User: The target is the bacterial translation initiation factor IF-3, and the binder is a nanobody.

Target: MKKKSTTPINNKIYAKEVMLIGSNGEKLGLLSIDEALEEAQKNNLDLVQVSPSDAQPVVCKLLDFGKFQFEKKKSTGGTKKPKKQSLKEIKFRPTTDIGDYNIKLKKIKSFINDGDKTKISVRFRGREILNSNLGLELLNRLRDDLQDIAQVDQEPSLEGRQLLMVLSQIRKK

Starting binder: DVQLVESGGGLVQPGGSLRLSCAASESIVATSFMAWYRQGPGEQRELVAVIFEDGETYYADSVKGRFTISRDNAKNMVYLLMSNLRPEDTAVYYCNRLLKEPWGQGTQVTVSS

Structure prediction before any mutation:
């Protein structure tokens, strides 16, 4: 019995029947282990057990096990996998100098390239509202500077005493 | 689509007073930051007064103590009371929600002896 993080694959799967999931996530149905192994060989893939061994039925998926192990290690020990967007926030002052702008622009590019939504805000305190046009100009400049990698999920808008814009990764090629 | 119509401008002598009015086509005055802007000949449009939805007000230094922004939520109106007018106050005056477009035609104020 294999108790530690050894993933059963191919001939190490002891179930007689398995629920087979295709490489694209399609449900291929309940198959004998022999039929599932043939399907893996036909597609030049591995048959990988993804459920506990005591599941009814045991669930297996067709995939490249070397790639699966590589991606599993990234998920648990390193690089965050962009399975679900996270929301990052970057705050600007109404009067941001070019140096500070470029530093934050670099951060925004990084967030967007990682697949995150990025909320950009400019908060006005007291009389700073009289310079509100500078905040709008800043957000418009960011939109223009990021137009090749980002789409606008929320156009610049004043919500209370702050301007907000939300960007996300472009889906167009 | 919100329309804002400015009125009340005119020719006035230095030291005089005017009250500008801004009528909104929708009930937005109570829930918006409302502003007056002005644009003198050959100048960029500048913000001169803001009134927040909670009634707090801010003024550009050039008009502070001389101009008063106010509103009438029931009539959906915004006002700018201008007193002790100076020739440099000569401009086309516009009202709008803060940072919104488009601009109306405005109302001309001319201060001249």
């Amino acid at each position: 019995m294999k108790k530690k993080s050894t993933t059963p694959i191919n001939n190490k799967i002891y179930a007689k029947e398995v629920m087979l999931i295709g490489s694209n996530g399609e449900k291929l149905g309940l198959l004998s282990i022999d039929e599932a192994l043939e399907e893996a060989q036909k597609n030049n893939l591995d048959l990988v057990q993804v459920s506990p061994s005591d599941a009814q039925p045991v669930v297996c998926k067709l995939l490249d096990f070397g790639k699966f192990q590589f991606e599993k290690k990234k998920s648990t020990g390193g690089t965050k996998k962009p399975k679900k967007q996270s929301l990052k926030e970057i705050k600007f002052r109404p009067t941001t100098d070019i140096g500070d702008y470029n530093i934050k622009l670099k951060k925004i590019k990084s967030f967007i390239n990682d697949g995150d939504k990025t909320k950009i805000s400019v908060r006005f305190r007291g009389r700073e509202i009289l310079n509100s046009n500078l905040g709008l100009e800043l957000l418009n400049r960011l939109r223009d500077d990021l137009q090749d990698i980002a789409q606008v999920d929320q156009e610049p808008s004043l919500e209370g005493r702050q301007l907000l814009m939300v960007l996300s990764q472009i889906r167009k090629k | 689509d919100v329309q804002l119509v400015e009125s009340g401008g005119g020719l006035v002598q230095p030291g005089g007073s005017l009250r500008l009015s801004c009528a909104a086509s929708e009930s937005i005055v109570a829930t918006s930051f409302m502003a007056w802007y002005r644009q003198g000949p050959g100048e960029q449009r500048e913000l001169v007064a803001v009134i927040f939805e909670d009634g707090e007000t801010y003024y550009a230094d050039s008009v502070k103590g001389r101009f008063t922004i106010s509103r009438d939520n029931a009539k959906n109106m915004v006002y700018l009371l201008m007193s002790n007018l100076r020739p440099e106050d000569t401009a086309v005056y516009y009202c709008n929600r803060l940072l919104k477009e488009p601009w109306g035609q405005g109302t001309q104020v001319t201060v001249s002896s």

Where does the binder sit?

Expert: The site spans helical R127, I129, L130, S132, N133 and L136, strand residues L158, E159 and L163, and loop residues G126, G160 and R161. Numbering is sequential along each chain, not antibody-style, so residues here above 113 are the target's and the rest the binder's. All structures and binding outcomes are computed, not measured.

User: In the binder's CDR1, F33 touches L158, G160 and R161. In CDR2, F52 touches I129 and R161, E56 salt-bridges R161, and Y58 covers G126, R127, I129 and L130. Does replacing F to H at position 33, F to L at 52, E to Y at 56 and Y to E at 58 improve or spoil binding?

Expert: It improves predicted binding greatly, making this mutant the running best. H33 touches L158 and hydrogen-bonds to G160's backbone, L52 touches R161, and Y56 lies against G126 and R161. E58 salt-bridges R127 while still touching I129 and L130. The new polar bonds may help, but no replacement is isolated.

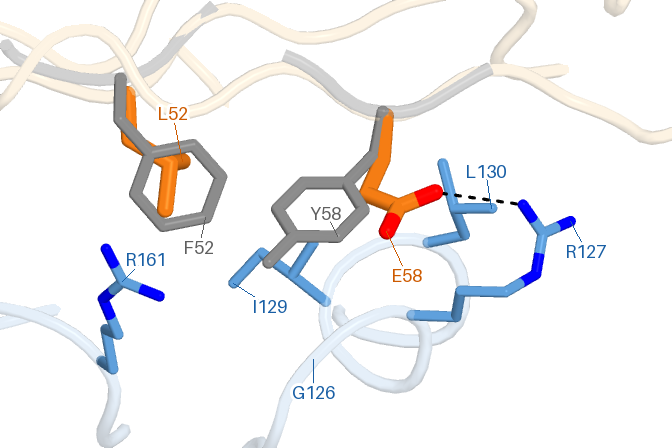
Y to E at 58 and F to L at 52 near R127, I129 and R161, with old side chains gray, new ones orange and target residues blue. Dashes in these pictures mark polar contacts in a single prediction; the text counts only contacts that most of the models share.

User: In CDR3, L98 touches I129 and L158, and L99 touches S132, N133 and L163. With L to K at position 98 and L to P at 99, plus L to F at 52 and Y to R at 56, both against R161, is the binder less sticky?

Expert: Yes, much less sticky by prediction, with no reliable pose. Lysine may suit the greasy patch poorly, and R56 could repel R161.

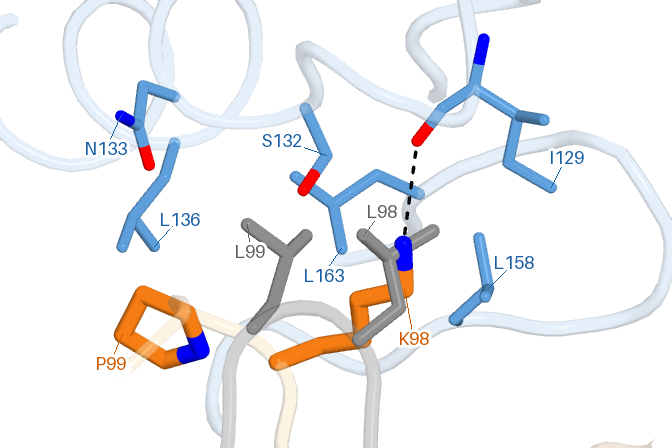
L to P at 99 and L to K at 98 near I129, L158 and L163.

User: What is the net effect of L to I at position 52, E to D at 58, L to P at 98 and L to I at 99? The originals touch R161, R127, I129 and L163, respectively.

Expert: A large predicted loss, with no dependable placement. Shorter aspartate may struggle to reach R127, and proline could distort CDR3.

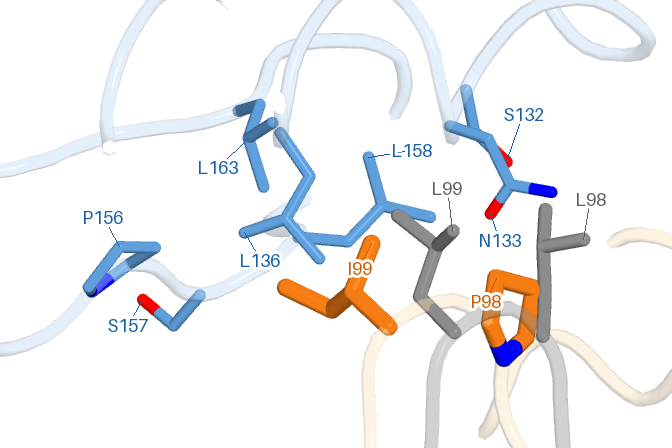
L to I at 99 and L to P at 98 near L136, L158 and L163.

User: E58 pairs with R127, Y59 bonds to it through backbone, and the CDR3 leucines touch L158 and L163. Might E to I at position 58, Y to H at 59, L to A at 98 and L to F at 99 bind more poorly?

Expert: Yes, far poorer binding is expected, and the pose is uncertain. Isoleucine cannot form the salt bridge, and alanine probably covers less hydrophobic surface.

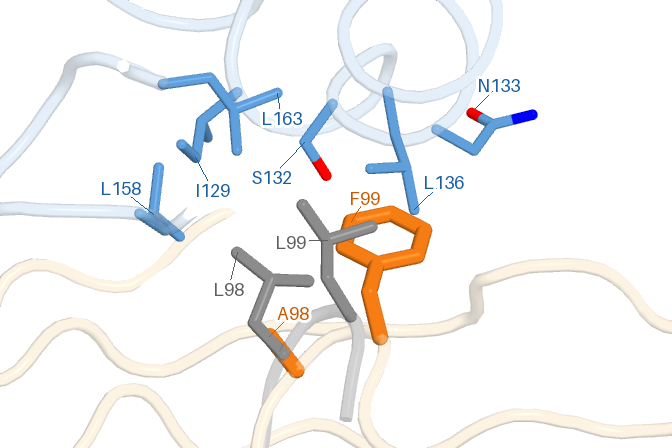
L to F at 99 and L to A at 98, overlaid on the earlier pose near I129, L158 and L163.

User: D54 salt-bridges R161, L52 and Y56 flank it, and L98 touches L158. State how L to I at position 52, D to Y at 54, Y to R at 56 and L to F at 98 alter the interaction.

Expert: The modelled interaction is greatly diminished and its geometry unresolved. Removing an acid and adding a base beside R161 is plausibly unfavorable.

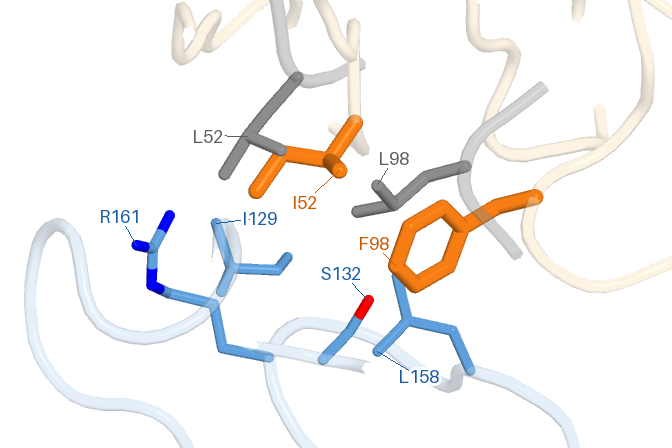
L to F at 98 and L to I at 52 near I129, L158 and R161.

User: L52 and D54 meet R161, Y59 meets R127, and L99 meets L163. Should L to Q at position 52, D to S at 54, Y to K at 59 and L to K at 99 go into affinity maturation?

Expert: No; they seem to undermine predicted binding severely, leaving no credible pose. Losing an acid and gaining lysines may suit this arginine-bearing site badly.

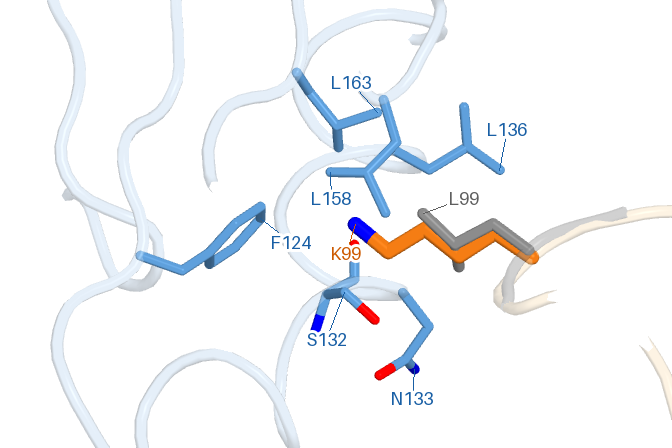
L to K at 99, overlaid on the earlier pose near N133, L136 and L163.

User: H33 bonds to G160, D54 and Y56 meet R161, and L99 touches N133. Do H to F at position 33, D to I at 54, Y to H at 56 and L to F at 99 help or spoil binding?

Expert: They spoil it badly in the prediction, which finds no convincing arrangement. F33 cannot make the hydrogen bond, nor I54 the salt bridge, and either may matter.

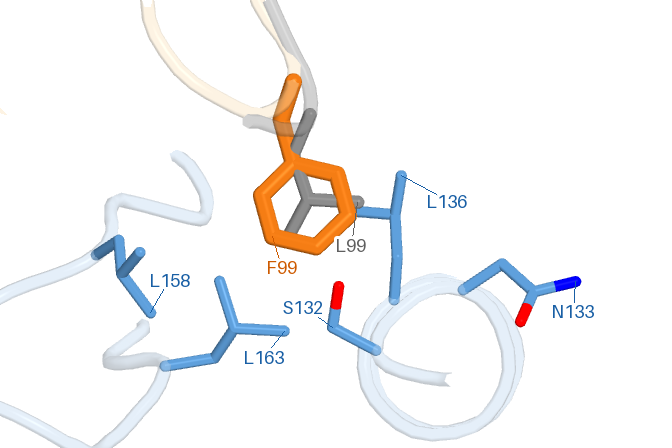
L to F at 99 near N133, L136 and L163.

User: H33 touches L158 and G160, L52 and Y56 touch R161, and E58 pairs with R127. With H to N at position 33, L to F at 52, Y to E at 56 and E to Y at 58, is the binder less sticky?

Expert: Yes, it is predicted to be far less sticky. F52, E56 and Y58 regain their starting contacts. N33 keeps the G160 hydrogen bond but loses L158, suggesting that the bond alone is insufficient.

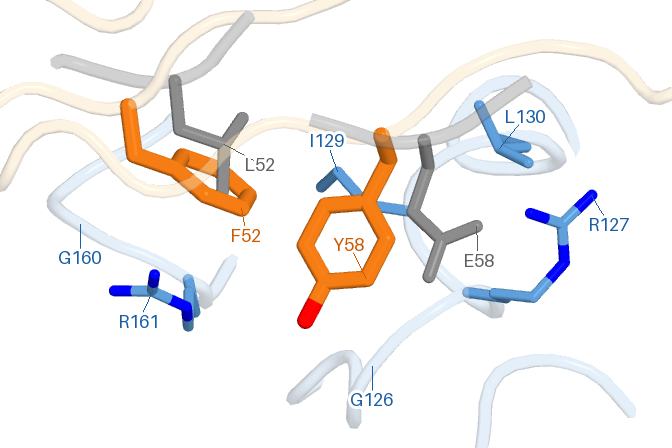
E to Y at 58 and L to F at 52 near R127, I129 and R161.

User: V50 grazes I129 and L130, E58 pairs with R127, and the CDR3 leucines touch L158 and L163. What is the net effect of V to F at position 50, E to F at 58, L to S at 98 and L to T at 99?

Expert: A steep computed loss, without a trustworthy pose. Small polar residues probably cover the hydrophobic patch poorly, and F50 may crowd the helix.

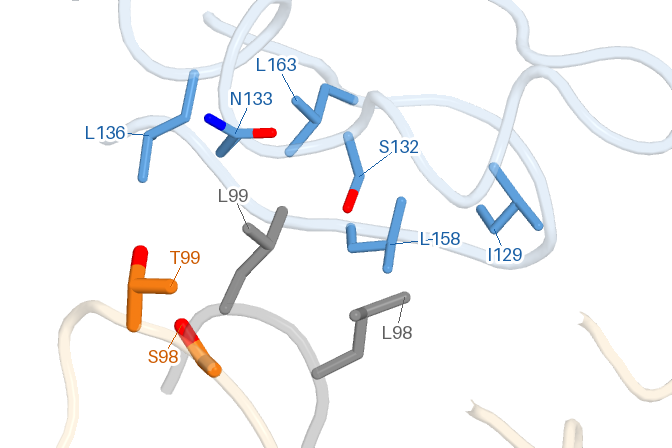
L to T at 99 and L to S at 98, overlaid on the earlier pose near I129, L158 and L163.

User: Y56 touches G126, E58 and Y59 engage R127, and L99 touches L163. Might Y to T at position 56, E to M at 58, Y to R at 59 and L to A at 99 bind more poorly?

Expert: Yes, much poorer binding is expected, with placement unclear. The surroundings of R127 turn more positive and A99 offers little packing, both possible costs.

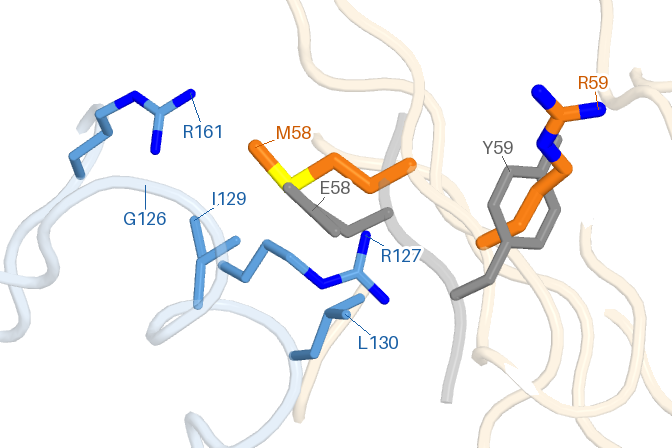
E to M at 58 and Y to R at 59 near R127, I129 and L130.

User: State the effect of Y to F at position 56, Y to M at 59, L to P at 98 and L to F at 99. The originals meet R161, R127, L158 and L163, respectively.

Expert: The predicted interaction is sharply diminished, and no firm pose emerges. All the new residues are nonpolar, so shape or loop conformation may matter beyond greasiness.

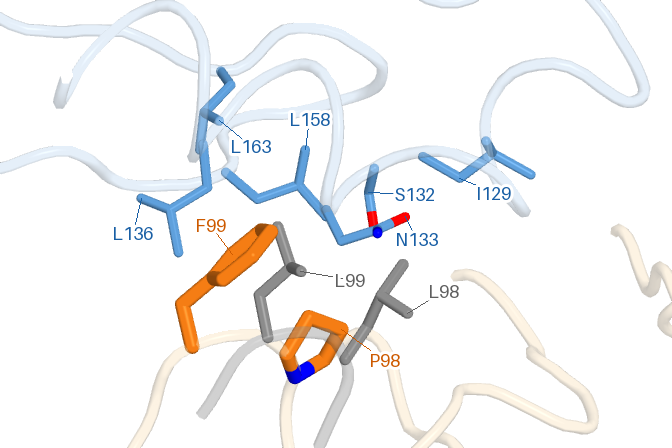
L to F at 99 and L to P at 98 near I129, L158 and L163.

User: L52 and Y56 touch R161, while E58 and L98 touch I129. Should L to R at position 52, Y to M at 56, E to F at 58 and L to Y at 98 enter affinity maturation?

Expert: No; modelled binding falls heavily and the pose is doubtful. R52 could repel R161, and tyrosine may be too bulky at 98.

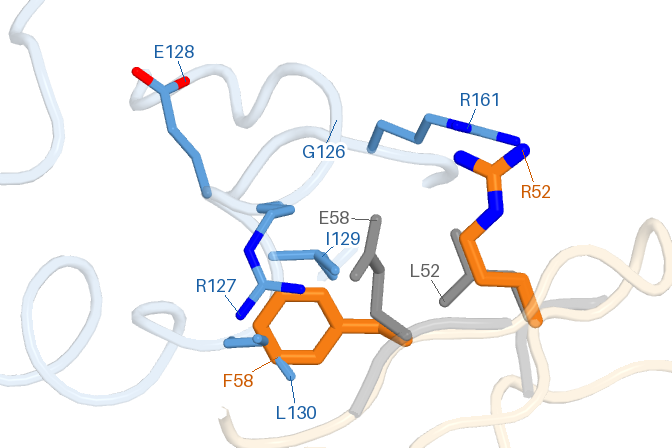
E to F at 58 and L to R at 52, overlaid on the earlier pose near R127, I129 and R161.

User: L52 and Y56 meet R161, Y59 meets R127, and L98 meets L158. Do L to F at position 52, Y to A at 56, Y to I at 59 and L to K at 98 improve or spoil binding?

Expert: They greatly spoil predicted binding, with no settled pose. Alanine likely gives up packing, while lysine brings charge to a hydrophobic spot.

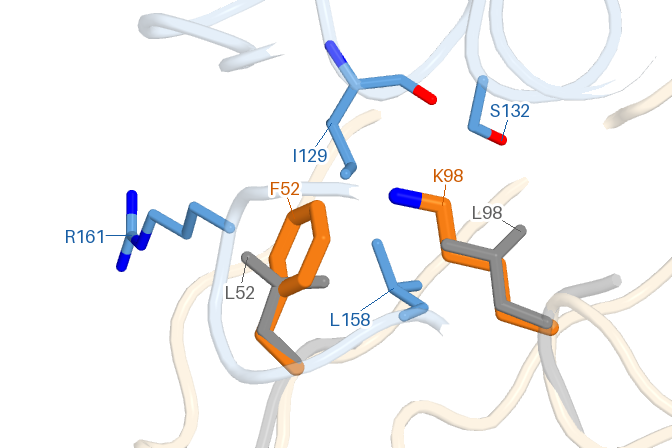
L to K at 98 and L to F at 52, overlaid on the earlier pose near I129, L158 and R161.

User: A30 and E53 have no lasting target contact, Y56 touches R161, and E58 pairs with R127. With A to S at position 30, E to P at 53, Y to E at 56 and E to Y at 58, is the binder less sticky?

Expert: No, it is predicted to be stickier and becomes the running best. E56 salt-bridges R161, and Y58 hydrogen-bonds to it while covering G126, R127, I129 and L130. S30 and P53 make no lasting contact, though proline might stiffen CDR2. The same E56 and Y58 fared badly alongside N33 and F52, so context appears to matter.

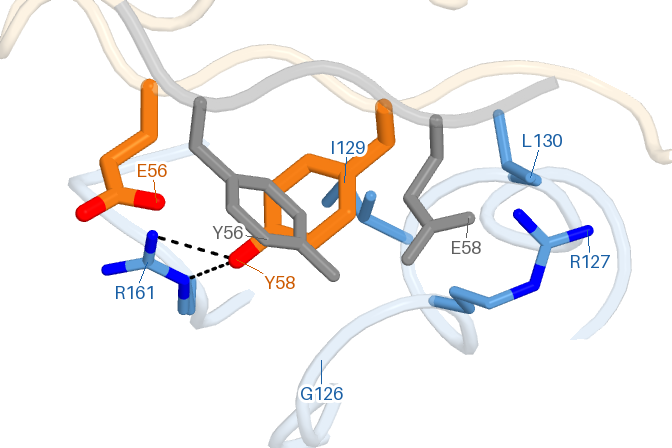
E to Y at 58 and Y to E at 56 near G126, R127 and R161.

User: L52 and Y58 meet R161, Y59 meets R127, and L98 touches I129. What is the net effect of L to R at position 52, Y to H at 58, Y to I at 59 and L to R at 98?

Expert: A large predicted loss, lacking a reliable pose. Added arginines probably suit neither R161 nor the hydrophobic patch.

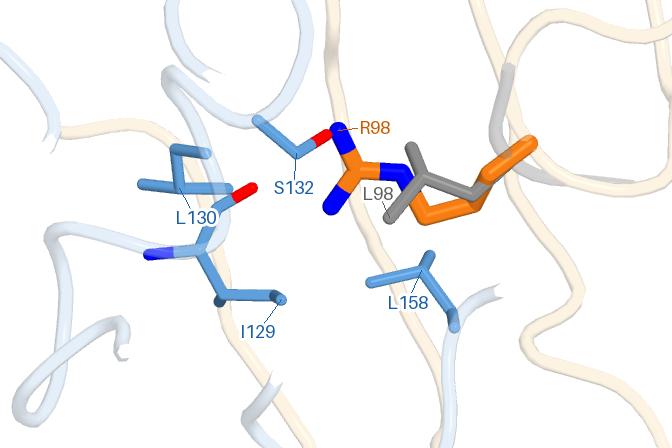
L to R at 98, overlaid on the earlier pose near I129, L130 and L158.

User: E56 pairs with R161, Y58 covers I129 and L130, Y59 bonds to R127, and E101 has no lasting contact. Might E to Y at position 56, Y to E at 58, Y to L at 59 and E to T at 101 bind more poorly?

Expert: No; better binding is expected, and this mutant becomes the running best. Y56 again touches G126 and R161, and E58 salt-bridges R127 while touching G126, I129 and L130. L59 keeps the backbone bond, and T101 makes no lasting contact. The reverse swap at 56 and 58 also accompanied a gain, so contacts alone don't explain this one.

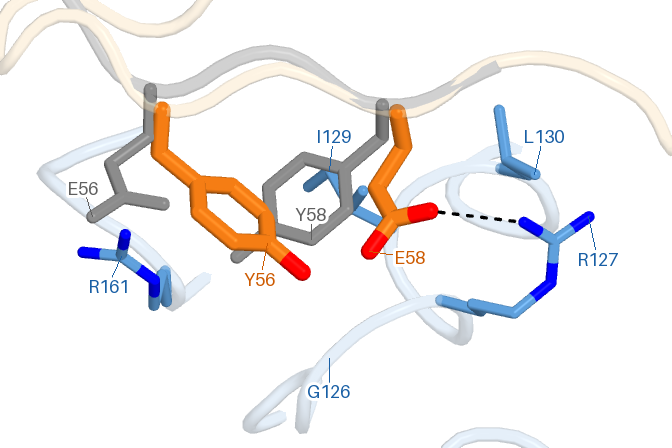
Y to E at 58 and E to Y at 56 near G126, R127 and R161.

User: Which design is best overall?

Expert: That last mutant, predicted to bind far better than the start, with a confidently modelled interface. It carries forward S30, H33, L52, P53, Y56, E58, L59 and T101.

Final binder: DVQLVESGGGLVQPGGSLRLSCAASESIVSTSHMAWYRQGPGEQRELVAVILPDGYTELADSVKGRFTISRDNAKNMVYLLMSNLRPEDTAVYYCNRLLKTPWGQGTQVTVSS

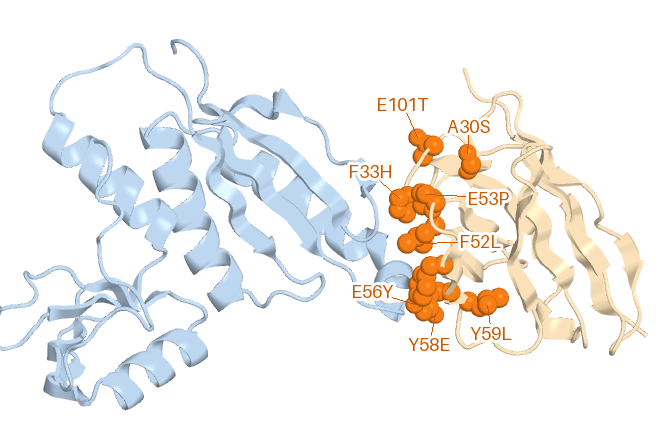
The final complex, with the target pale blue, the binder pale orange and side chains differing from the start as orange spheres.

User: What does this target want from a binder?

Expert: The predictions favor leucines at 98 and 99, against I129, L158, L163 and the neighboring helix. Every mutant changing either lost its pose, though always with other replacements. They favor histidine at 33 for L158 and G160, with leucine at 52 and aspartate at 54 for R161. Positions 56 and 58 suit a tyrosine and a glutamate in either order, depending on context. Position 59 bonds through backbone and accepts tyrosine or leucine. Framework L47 against L130 and D61 paired with R127 also contribute contacts, but go untested.

The predictions argue against adding positive charge near R127 and R161, removing the acid at 54, or putting charged, small, bulky or proline residues in place of the CDR3 leucines.